# Minibinder design against a DUF4440 domain-containing protein

The starting design was a helical minibinder of 91 residues, modelled against a DUF4440 domain-containing protein from Alphaproteobacteria. Every structure and outcome here is a computational prediction, and none comes from an assay.

Target sequence: MTQSSHLATLSDLNHNYVRSVDQADVKWFDQHLAQDFMNINPDGSRLDRAGFLAQIGRGSVVKEIREHDVKIRLLGDYAVIHARTSYQKPDGTEGAGWYTDDWQLRPEGWRCVSAHVSRS

Starting design: GLEEELYEEGSRPLREALEEVLAEGLTERERAAVERIFEAFRRALREFVREAAALIGDDEDLETFVRKNAERLARNQRELMEAALERLRAQ

Structure prediction before any mutation:
């Protein structure tokens, strides 16, 4: 696969990641998270794979989550995605955040191995 | 109060789904996997109710929002347990 093909794939994965957070799509994450995946939430709490899937599966208190300013750094069979998020809070005001996700190319395709989320 | 009541209400279908799956006669590895999923989902429900209560002031709106999402959580838990068992049994 060419570098440009990997970048297109990672771009689609990044969009589906954000969509799946927004829509509580646990199945998509179950198919794309590495078995040793770890997430760090904005409050500093750490979730392993099962904890993250449960967090996704409960749904989000915020809605209309969108990614912006996406930067994909392809480093061989490893990739880092940086992006900004926007979302609507329950009171109608806009929230924002940033994330960094790490992906690794495995025989079965790209898998997310780490996520780190912050909010402004 | 309402927060604890919504947590207790939402946790019942999570426990019922676990009990149904455990009744299927699981191996030790399978049992450990579904119990770990249950505990993760129970914790996620508690944190979700807490977060929602902090952000939604109207009691009726809070009830509606939490109940809808707790129903989704329970469905997602069952599907994840089934997927985990399917993968273990294919090994």
């Amino acid at each position: 696969m060419t570098q440009s093909s990997h970048l297109a794939t990672l771009s689609d994965l990044n969009h589906n990641y954000v969509r799946s957070v927004d829509q509580a799509d646990v199945k998509w994450f179950d198919q794309h998270l590495a078995q040793d995946f770890m997430n760090i939430n904005p409050d500093g709490s750490r979730l392993d794979r099962a904890g993250f899937l449960a967090q996704i599966g409960r749904g989000s208190v915020v809605k209309e989550i969108r990614e912006h300013d996406v930067k994909i750094r392809l480093l061989g069979d490893y990739a880092v995605i940086h992006a900004r998020t926007s979302y609507q809070k329950p009171d109608g005001t806009e929230g924002a955040g940033w994330y960094t996700d790490d992906w690794q190319l495995r025989p079965e395709g790209w898998r997310c191995v780490s996520a780190h989320v912050s909010r402004s | 109060g309402l927060e604890e009541e919504l947590y207790e209400e939402g946790s019942r279908p999570l426990r019922e789904a676990l009990e149904e799956v455990l009744a299927e006669g699981l191996t030790e590895r399978e049992r450990a996997a579904v119990e770990r999923i249950f505990e993760a989902f129970r914790r996620a429900l508690r944190e979700f109710v807490r977060e929602a209560a902090a952000l939604i002031g109207d009691d009726e709106d809070l009830e509606t929002f939490v109940r809808k999402n707790a129903e989704r959580l329970a469905r997602n838990q069952r599907e994840l347990m089934e997927a985990a068992l399917e993968r273990l049994r294919a090994q």

The binder sat on the target through its second and third helices. From helix 2, Ala40, Phe41 and Ala44 lay against the target helix bearing Ala50, Leu53 and Ala54. Further along, the binder's Phe48, Glu51 and Leu55 covered the target's Arg58 and the loop residues Val61 and Pro90. From helix 3, Asn76 hydrogen-bonded to the backbone of target Ala24 and Gly57, Leu80 rested on target Val26, Asp30 and Leu53, and Arg87 paired with Asp30. Each trial was made on, and compared with, the best design so far, called the reference.

Trial 1. E51Y came out far behind in the prediction. On binder helix 2, Glu51 had formed a salt bridge with target Arg58 and touched Val61. Tyrosine kept the Val61 contact but had no charge to pair with the arginine, which probably accounted for much of the loss. The binder's Leu55 also left target Pro90, and its Leu80 left Val26.

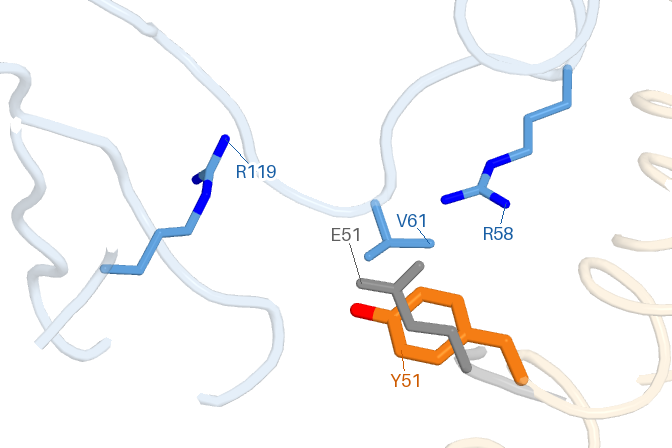
E51Y beside target Arg58, Val61 and Arg119, with the old side chain gray, the new one orange and the target's residues blue. Throughout, dashed lines are the polar contacts of just the one model drawn; the text goes by what most predictions agree on, which may be fewer bonds.

Trial 2. E51F+L73K gave a large predicted loss. The pair removed the acid that had bridged to target Arg58 and put a positive charge on helix 3, where Leu73 had lain against target Gly57 and Arg58. Both changes plausibly made the binder less welcoming to that arginine, but the variant could not be placed reliably, so its contacts were unknown.

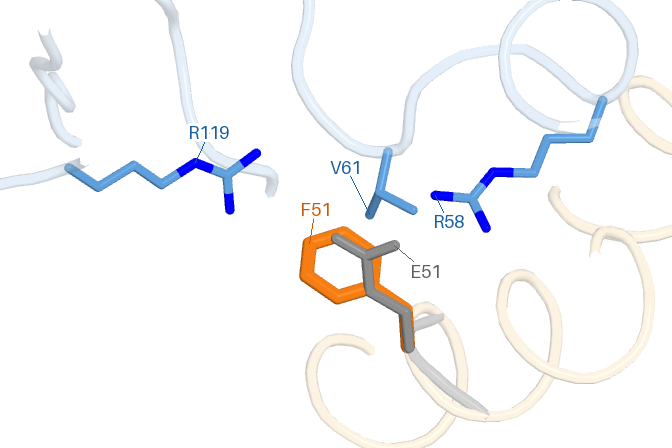
E51F near target Arg58, Val61 and Arg119, with the variant laid onto the earlier design's pose.

Trial 3. F48I fell behind the reference in the prediction. The binder's Phe48 had spanned target Arg58 and Val61, whereas isoleucine reached only Arg58. Binder Ala44 picked up a contact with Arg58, but Asn76 lost its packing and backbone hydrogen bond at target Gly57. The smaller, branched side chain seemed a poor substitute for the flat ring.

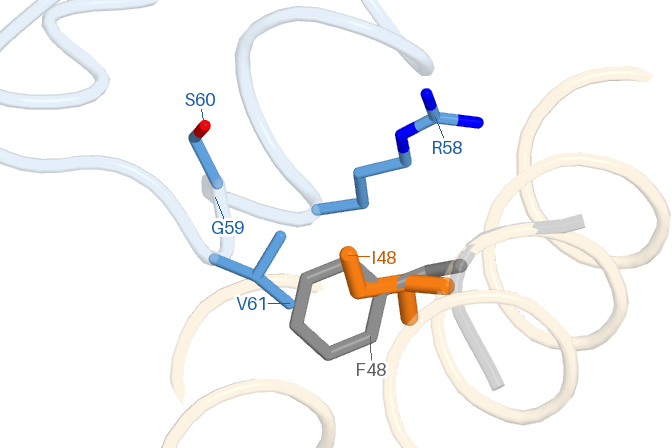
F48I with target Arg58, Gly59, Ser60 and Val61.

Trial 4. F48W was a predicted loss. Tryptophan kept the phenylalanine's contacts with target Arg58 and Val61 and added a hydrogen bond to the backbone of Gly59, while binder Ile56 reached target Pro90. These contacts did not explain the result.

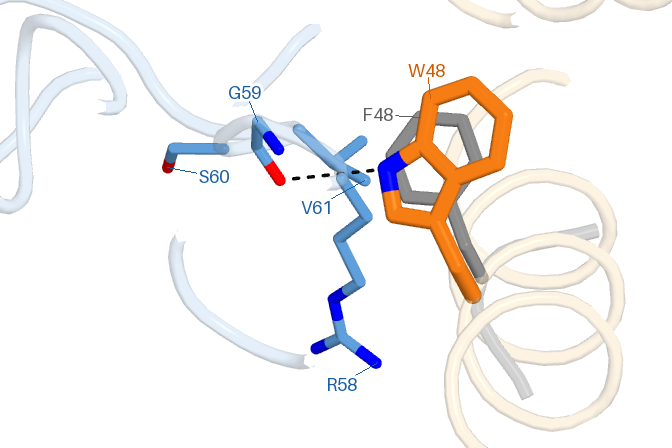
F48W with target Arg58, Gly59, Ser60 and Val61.

Trial 5. With L80M, the design came out far behind in the prediction. Leu80 on helix 3 had sat against target Val26, Asp30 and Leu53. Methionine kept only Leu53 and reached toward Ala50 instead. Binder Phe41 lost its own contact with Leu53, although Ile56 gained one with target Pro90. The longer, unbranched chain probably fitted the spot beside Val26 less well.

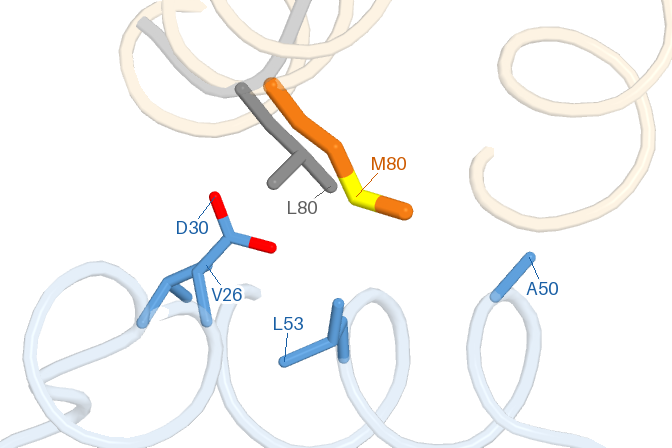
L80M among target Val26, Asp30, Ala50 and Leu53.

Trial 6. A44S came out ahead in the prediction. Ala44 on helix 2 had simply rested on target Ala54. Serine preserved that contact and added hydrogen bonds to the Ala54 backbone and to target Arg58. Its hydroxyl apparently satisfied nearby polar groups while adding very little bulk. This variant became the reference.

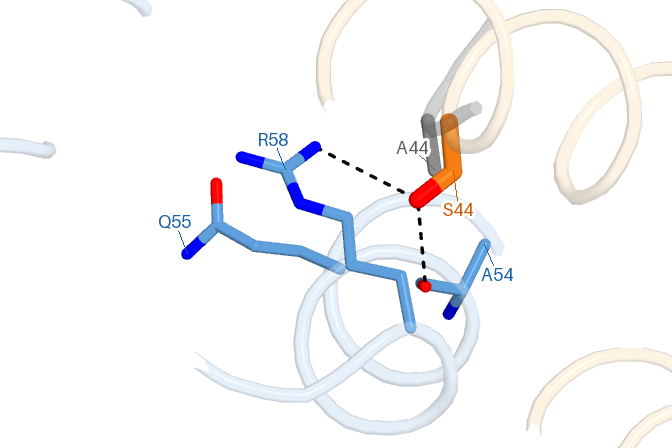
A44S facing target Ala54, Gln55 and Arg58.

Trial 7. S11A+F48Y produced a predicted loss. Position 11, on binder helix 1, had no lasting contact with the target as either residue. In the new reference Phe48 packed only against target Arg58, and tyrosine touched Val61 as well. The added contact left the loss unexplained, and neither change was tested alone.

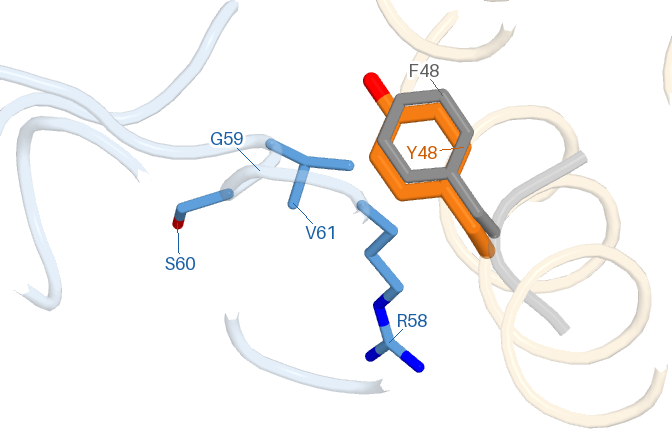
F48Y next to target Arg58, Gly59, Ser60 and Val61.

Trial 8. N69Y brought a large predicted loss. Asn69 on helix 3 had only grazed target Arg58 and Gly59, and tyrosine pressed against both. A bulky ring may have crowded the end of this target helix, though the contacts alone did not establish a cause.

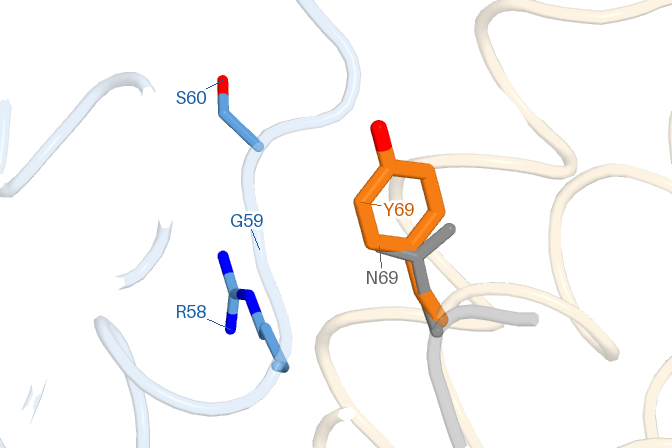
N69Y beside target Arg58, Gly59 and Ser60.

Trial 9. F41E+L55V finished far behind in the prediction. On helix 2, Phe41 had covered target Leu53 and Ala54, but glutamate touched only Ala54. Valine at 55 fell short of target Val61 and Pro90, both of which leucine had reached. Elsewhere in the binder, Phe65 left Val61, Asn76 lost its hydrogen bond to Ala24, Arg72 moved from Ala24 to Gly57 and Arg58, and Arg36 met Ala50. A charge on a nonpolar patch and a shortened side chain could each have contributed.

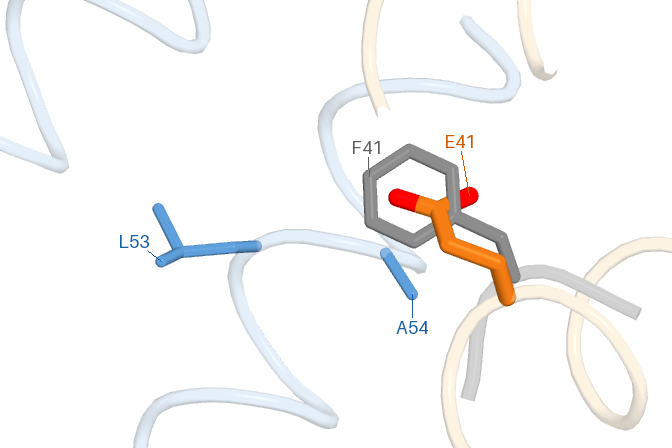
F41E over target Leu53 and Ala54.

Trial 10. A52K+R72H was a large predicted loss. Position 52 on helix 2 only brushed target Val61, as alanine or as lysine. On helix 3, histidine gave up the contact Arg72 had made with target Ala24. The binder's Ser44 also lost its hydrogen bond to Arg58, and Leu55 and Phe65 both came off Val61. The disturbance reached well beyond the changed positions and could not be assigned to either one.

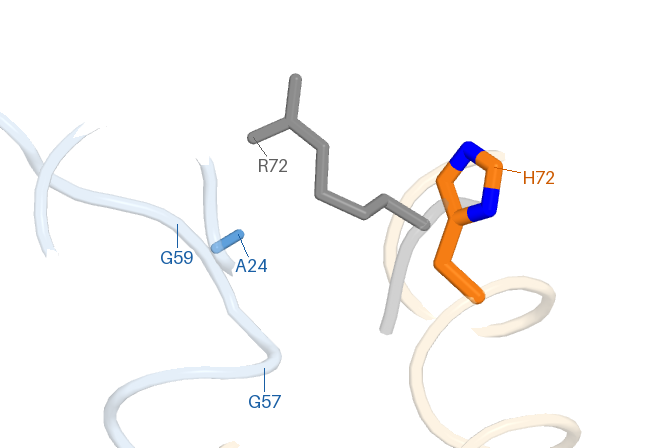
R72H near target Ala24, Gly57 and Gly59.

Trial 11. A40R+F41P left the design far behind in the prediction. Arginine at binder position 40 kept alanine's contact with target Ala50, added Gly51 and formed a salt bridge with Asp48. Proline at 41 scarcely reached target Ala54, where phenylalanine had covered both it and Leu53. Losing the ring, and perhaps distorting helix 2, probably outweighed any benefit from the new charge pair.

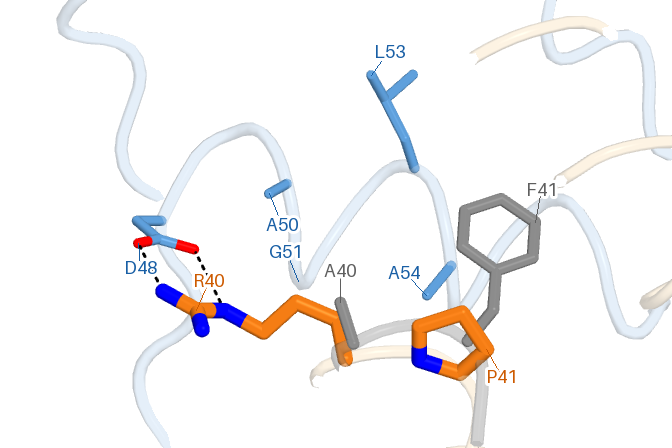
A40R and F41P opposite target Asp48, Ala50, Gly51, Leu53 and Ala54.

Trial 12. G57P made no appreciable difference to the prediction. The binder's Gly57 lay in the loop between helices 2 and 3, and neither it nor proline held a contact with the target. The loop seemed to tolerate the stiffer residue, but the reference was kept.

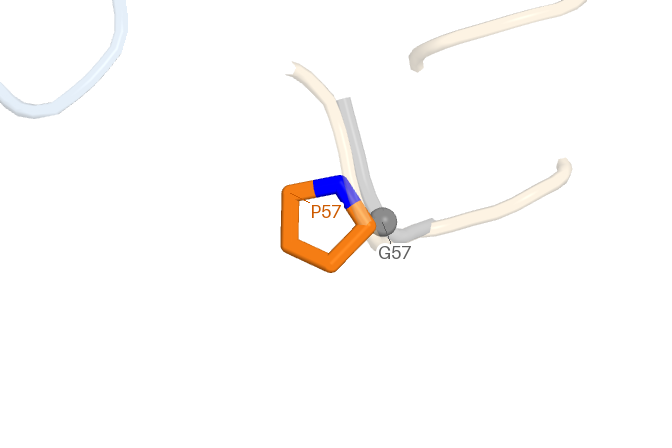
G57P in the binder, with no target residue close enough to be drawn.

Trial 13. A83S came out about level in the prediction. Ala83 on helix 3 had lightly touched target Asp30, and serine formed a hydrogen bond with it. At this edge of the interface, the bond may merely have replaced one with water. The change was not carried forward.

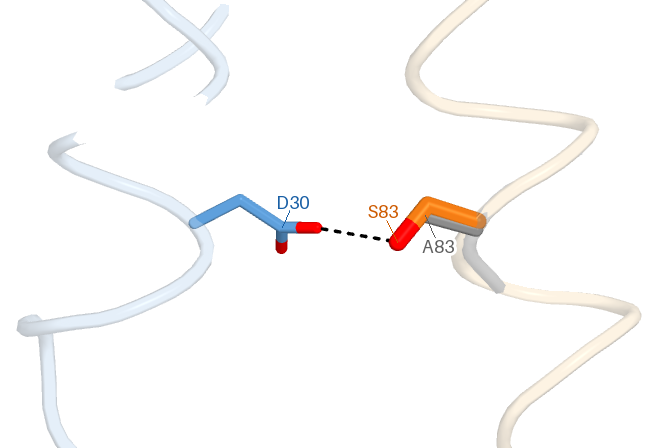
A83S beside target Asp30.

Trial 14. L80V left the prediction essentially unchanged. Valine at binder position 80 lost leucine's contact with target Asp30 but kept Val26 and Leu53. Taken with L80M, this suggested that a branched side chain spanning those two nonpolar residues mattered more than reaching Asp30. Leucine stayed in the reference.

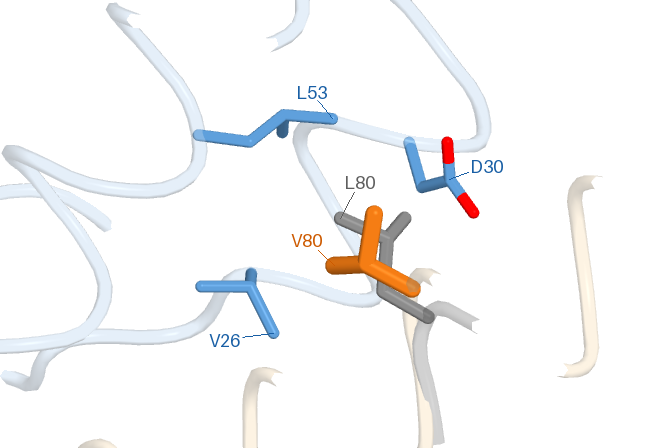
L80V among target Val26, Asp30 and Leu53.

Trial 15. A40V+E79T was neither a predicted gain nor a loss. Valine on helix 2 rested on target Ala50 as alanine had. On helix 3, threonine touched target Val26, whereas Glu79 had made no consistent contact. These modest side chains appeared to fit without adding much, and neither was retained.

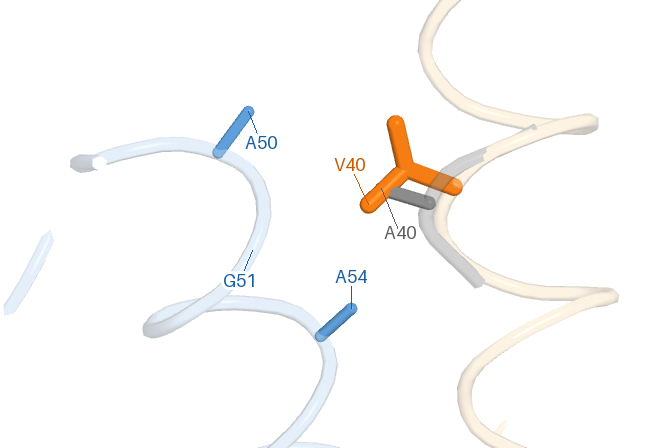
A40V facing target Ala50, Gly51 and Ala54.

Trial 16. F48Y+L55E gave a large predicted loss. Tyrosine at binder position 48 lay against target Arg58, as phenylalanine had. Glutamate at 55 kept target Pro90 but lost Val61, and binder Arg36 gained a salt bridge with target Asp48. The loss exceeded that of trial 7, which also included F48Y, suggesting that a charge was poorly suited to the nonpolar surface under Leu55.

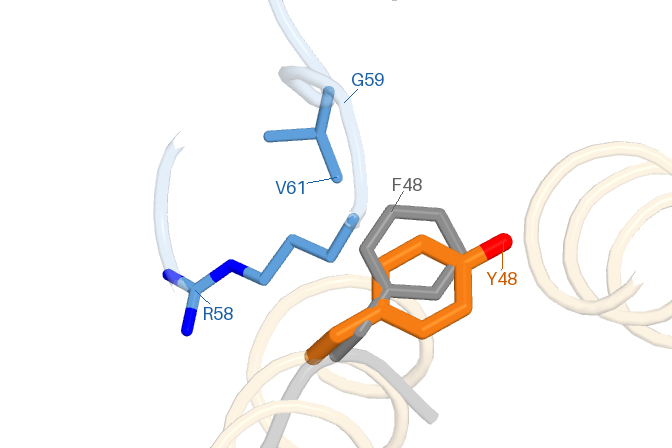
F48Y with target Arg58, Gly59 and Val61.

Trial 17. R36Y+L73P was a predicted gain. Arg36 on helix 2 had held no stable contact, whereas tyrosine lay against target Asp48 and Ala50 and hydrogen-bonded to Asp48. On helix 3, proline kept leucine's contact with target Arg58 but gave up Gly57. Binder Phe41 shifted from Leu53 to Gly57, Leu55 left Val61, and Ser44 added backbone-mediated hydrogen bonds with Gln55 and Arg58. The tyrosine may have extended the interface while the proline let the helices settle differently, but their effects were not separated. Both were carried into the new reference.

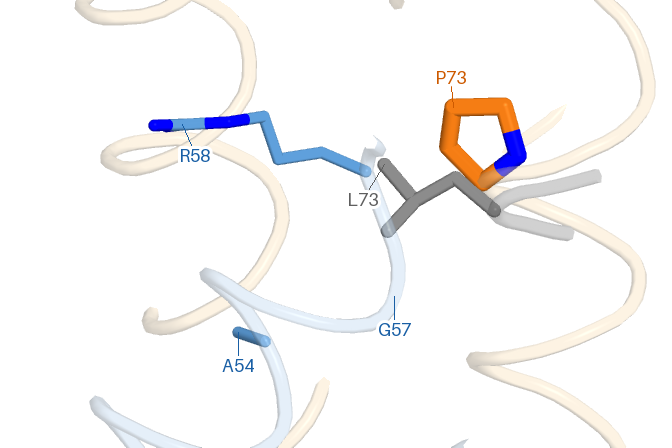
L73P next to target Ala54, Gly57 and Arg58.

Trial 18. R72N+P73K came out far behind in the prediction. On helix 3, Arg72 had by now only skimmed target Ala24 and the stretch from Gly57 to Ser60, while Pro73 rested on Arg58. No dependable binding arrangement emerged for the variant. As in trial 2, lysine at 73 may have been repelled by target Arg58, although both times it came with another change.

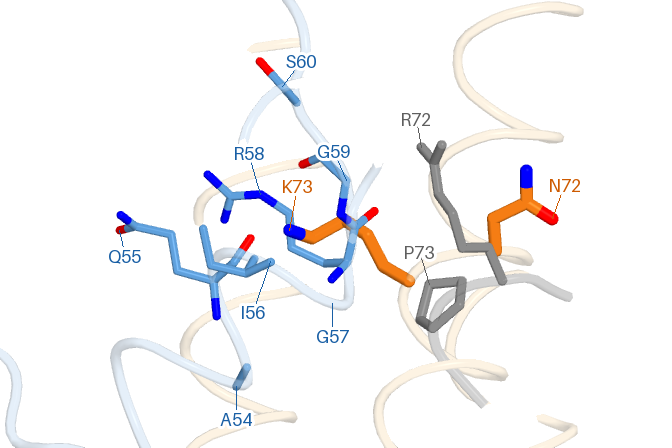
P73K and R72N near target residues Ala54 through Ser60, with the variant laid onto the earlier design's pose.

The best design overall was the one from trial 17, carrying R36Y+A44S+L73P. It came out far ahead of the starting design in the prediction, and its interface was modelled with confidence.

Final design: GLEEELYEEGSRPLREALEEVLAEGLTERERAAVEYIFEAFRRSLREFVREAAALIGDDEDLETFVRKNAERPARNQRELMEAALERLRAQ

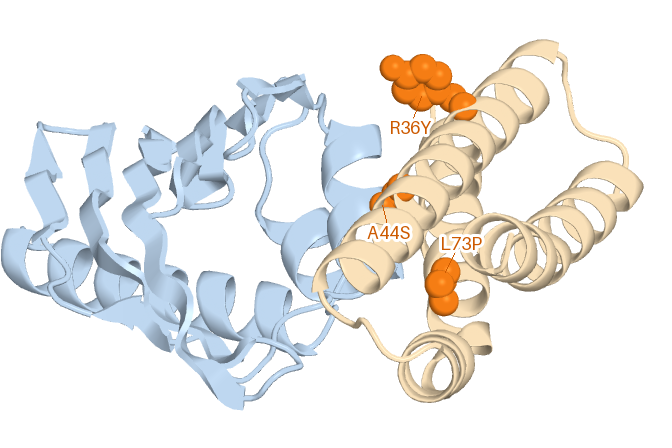
The whole final complex, with the target pale blue, the binder pale orange and the side chains that differ from the start as orange spheres.

The predictions favored a binder that surrounded target Arg58 with complementary side chains. In the final model these were a small hydroxyl at binder position 44, phenylalanine at 48, an acid at 51, which also paired with target Arg119, and proline at 73. Nonpolar support came from Phe41 against target Ala54 and Gly57, Phe48 and Phe65 against Val61, Leu55 against Pro90, and leucine at 80 against Val26 and Leu53, where valine had served about as well. Binder Tyr36, adopted together with Pro73, reached target Asp48 and Ala50. Asn76 and Arg87 supplied polar contacts to the target backbone and Asp30, though neither was varied.

The predictions disfavored an aromatic in place of binder Glu51, isoleucine or tryptophan at 48, methionine at 80 and tyrosine at 69. On the weaker evidence of paired changes, they also argued against tyrosine at 48, lysine at 73, replacing Arg72, and charged or shortened side chains at 41 and 55. Extra contacts alone did not ensure a predicted gain, and both advances kept the packing and charge pairing at target Arg58 while adding hydrogen bonds around it.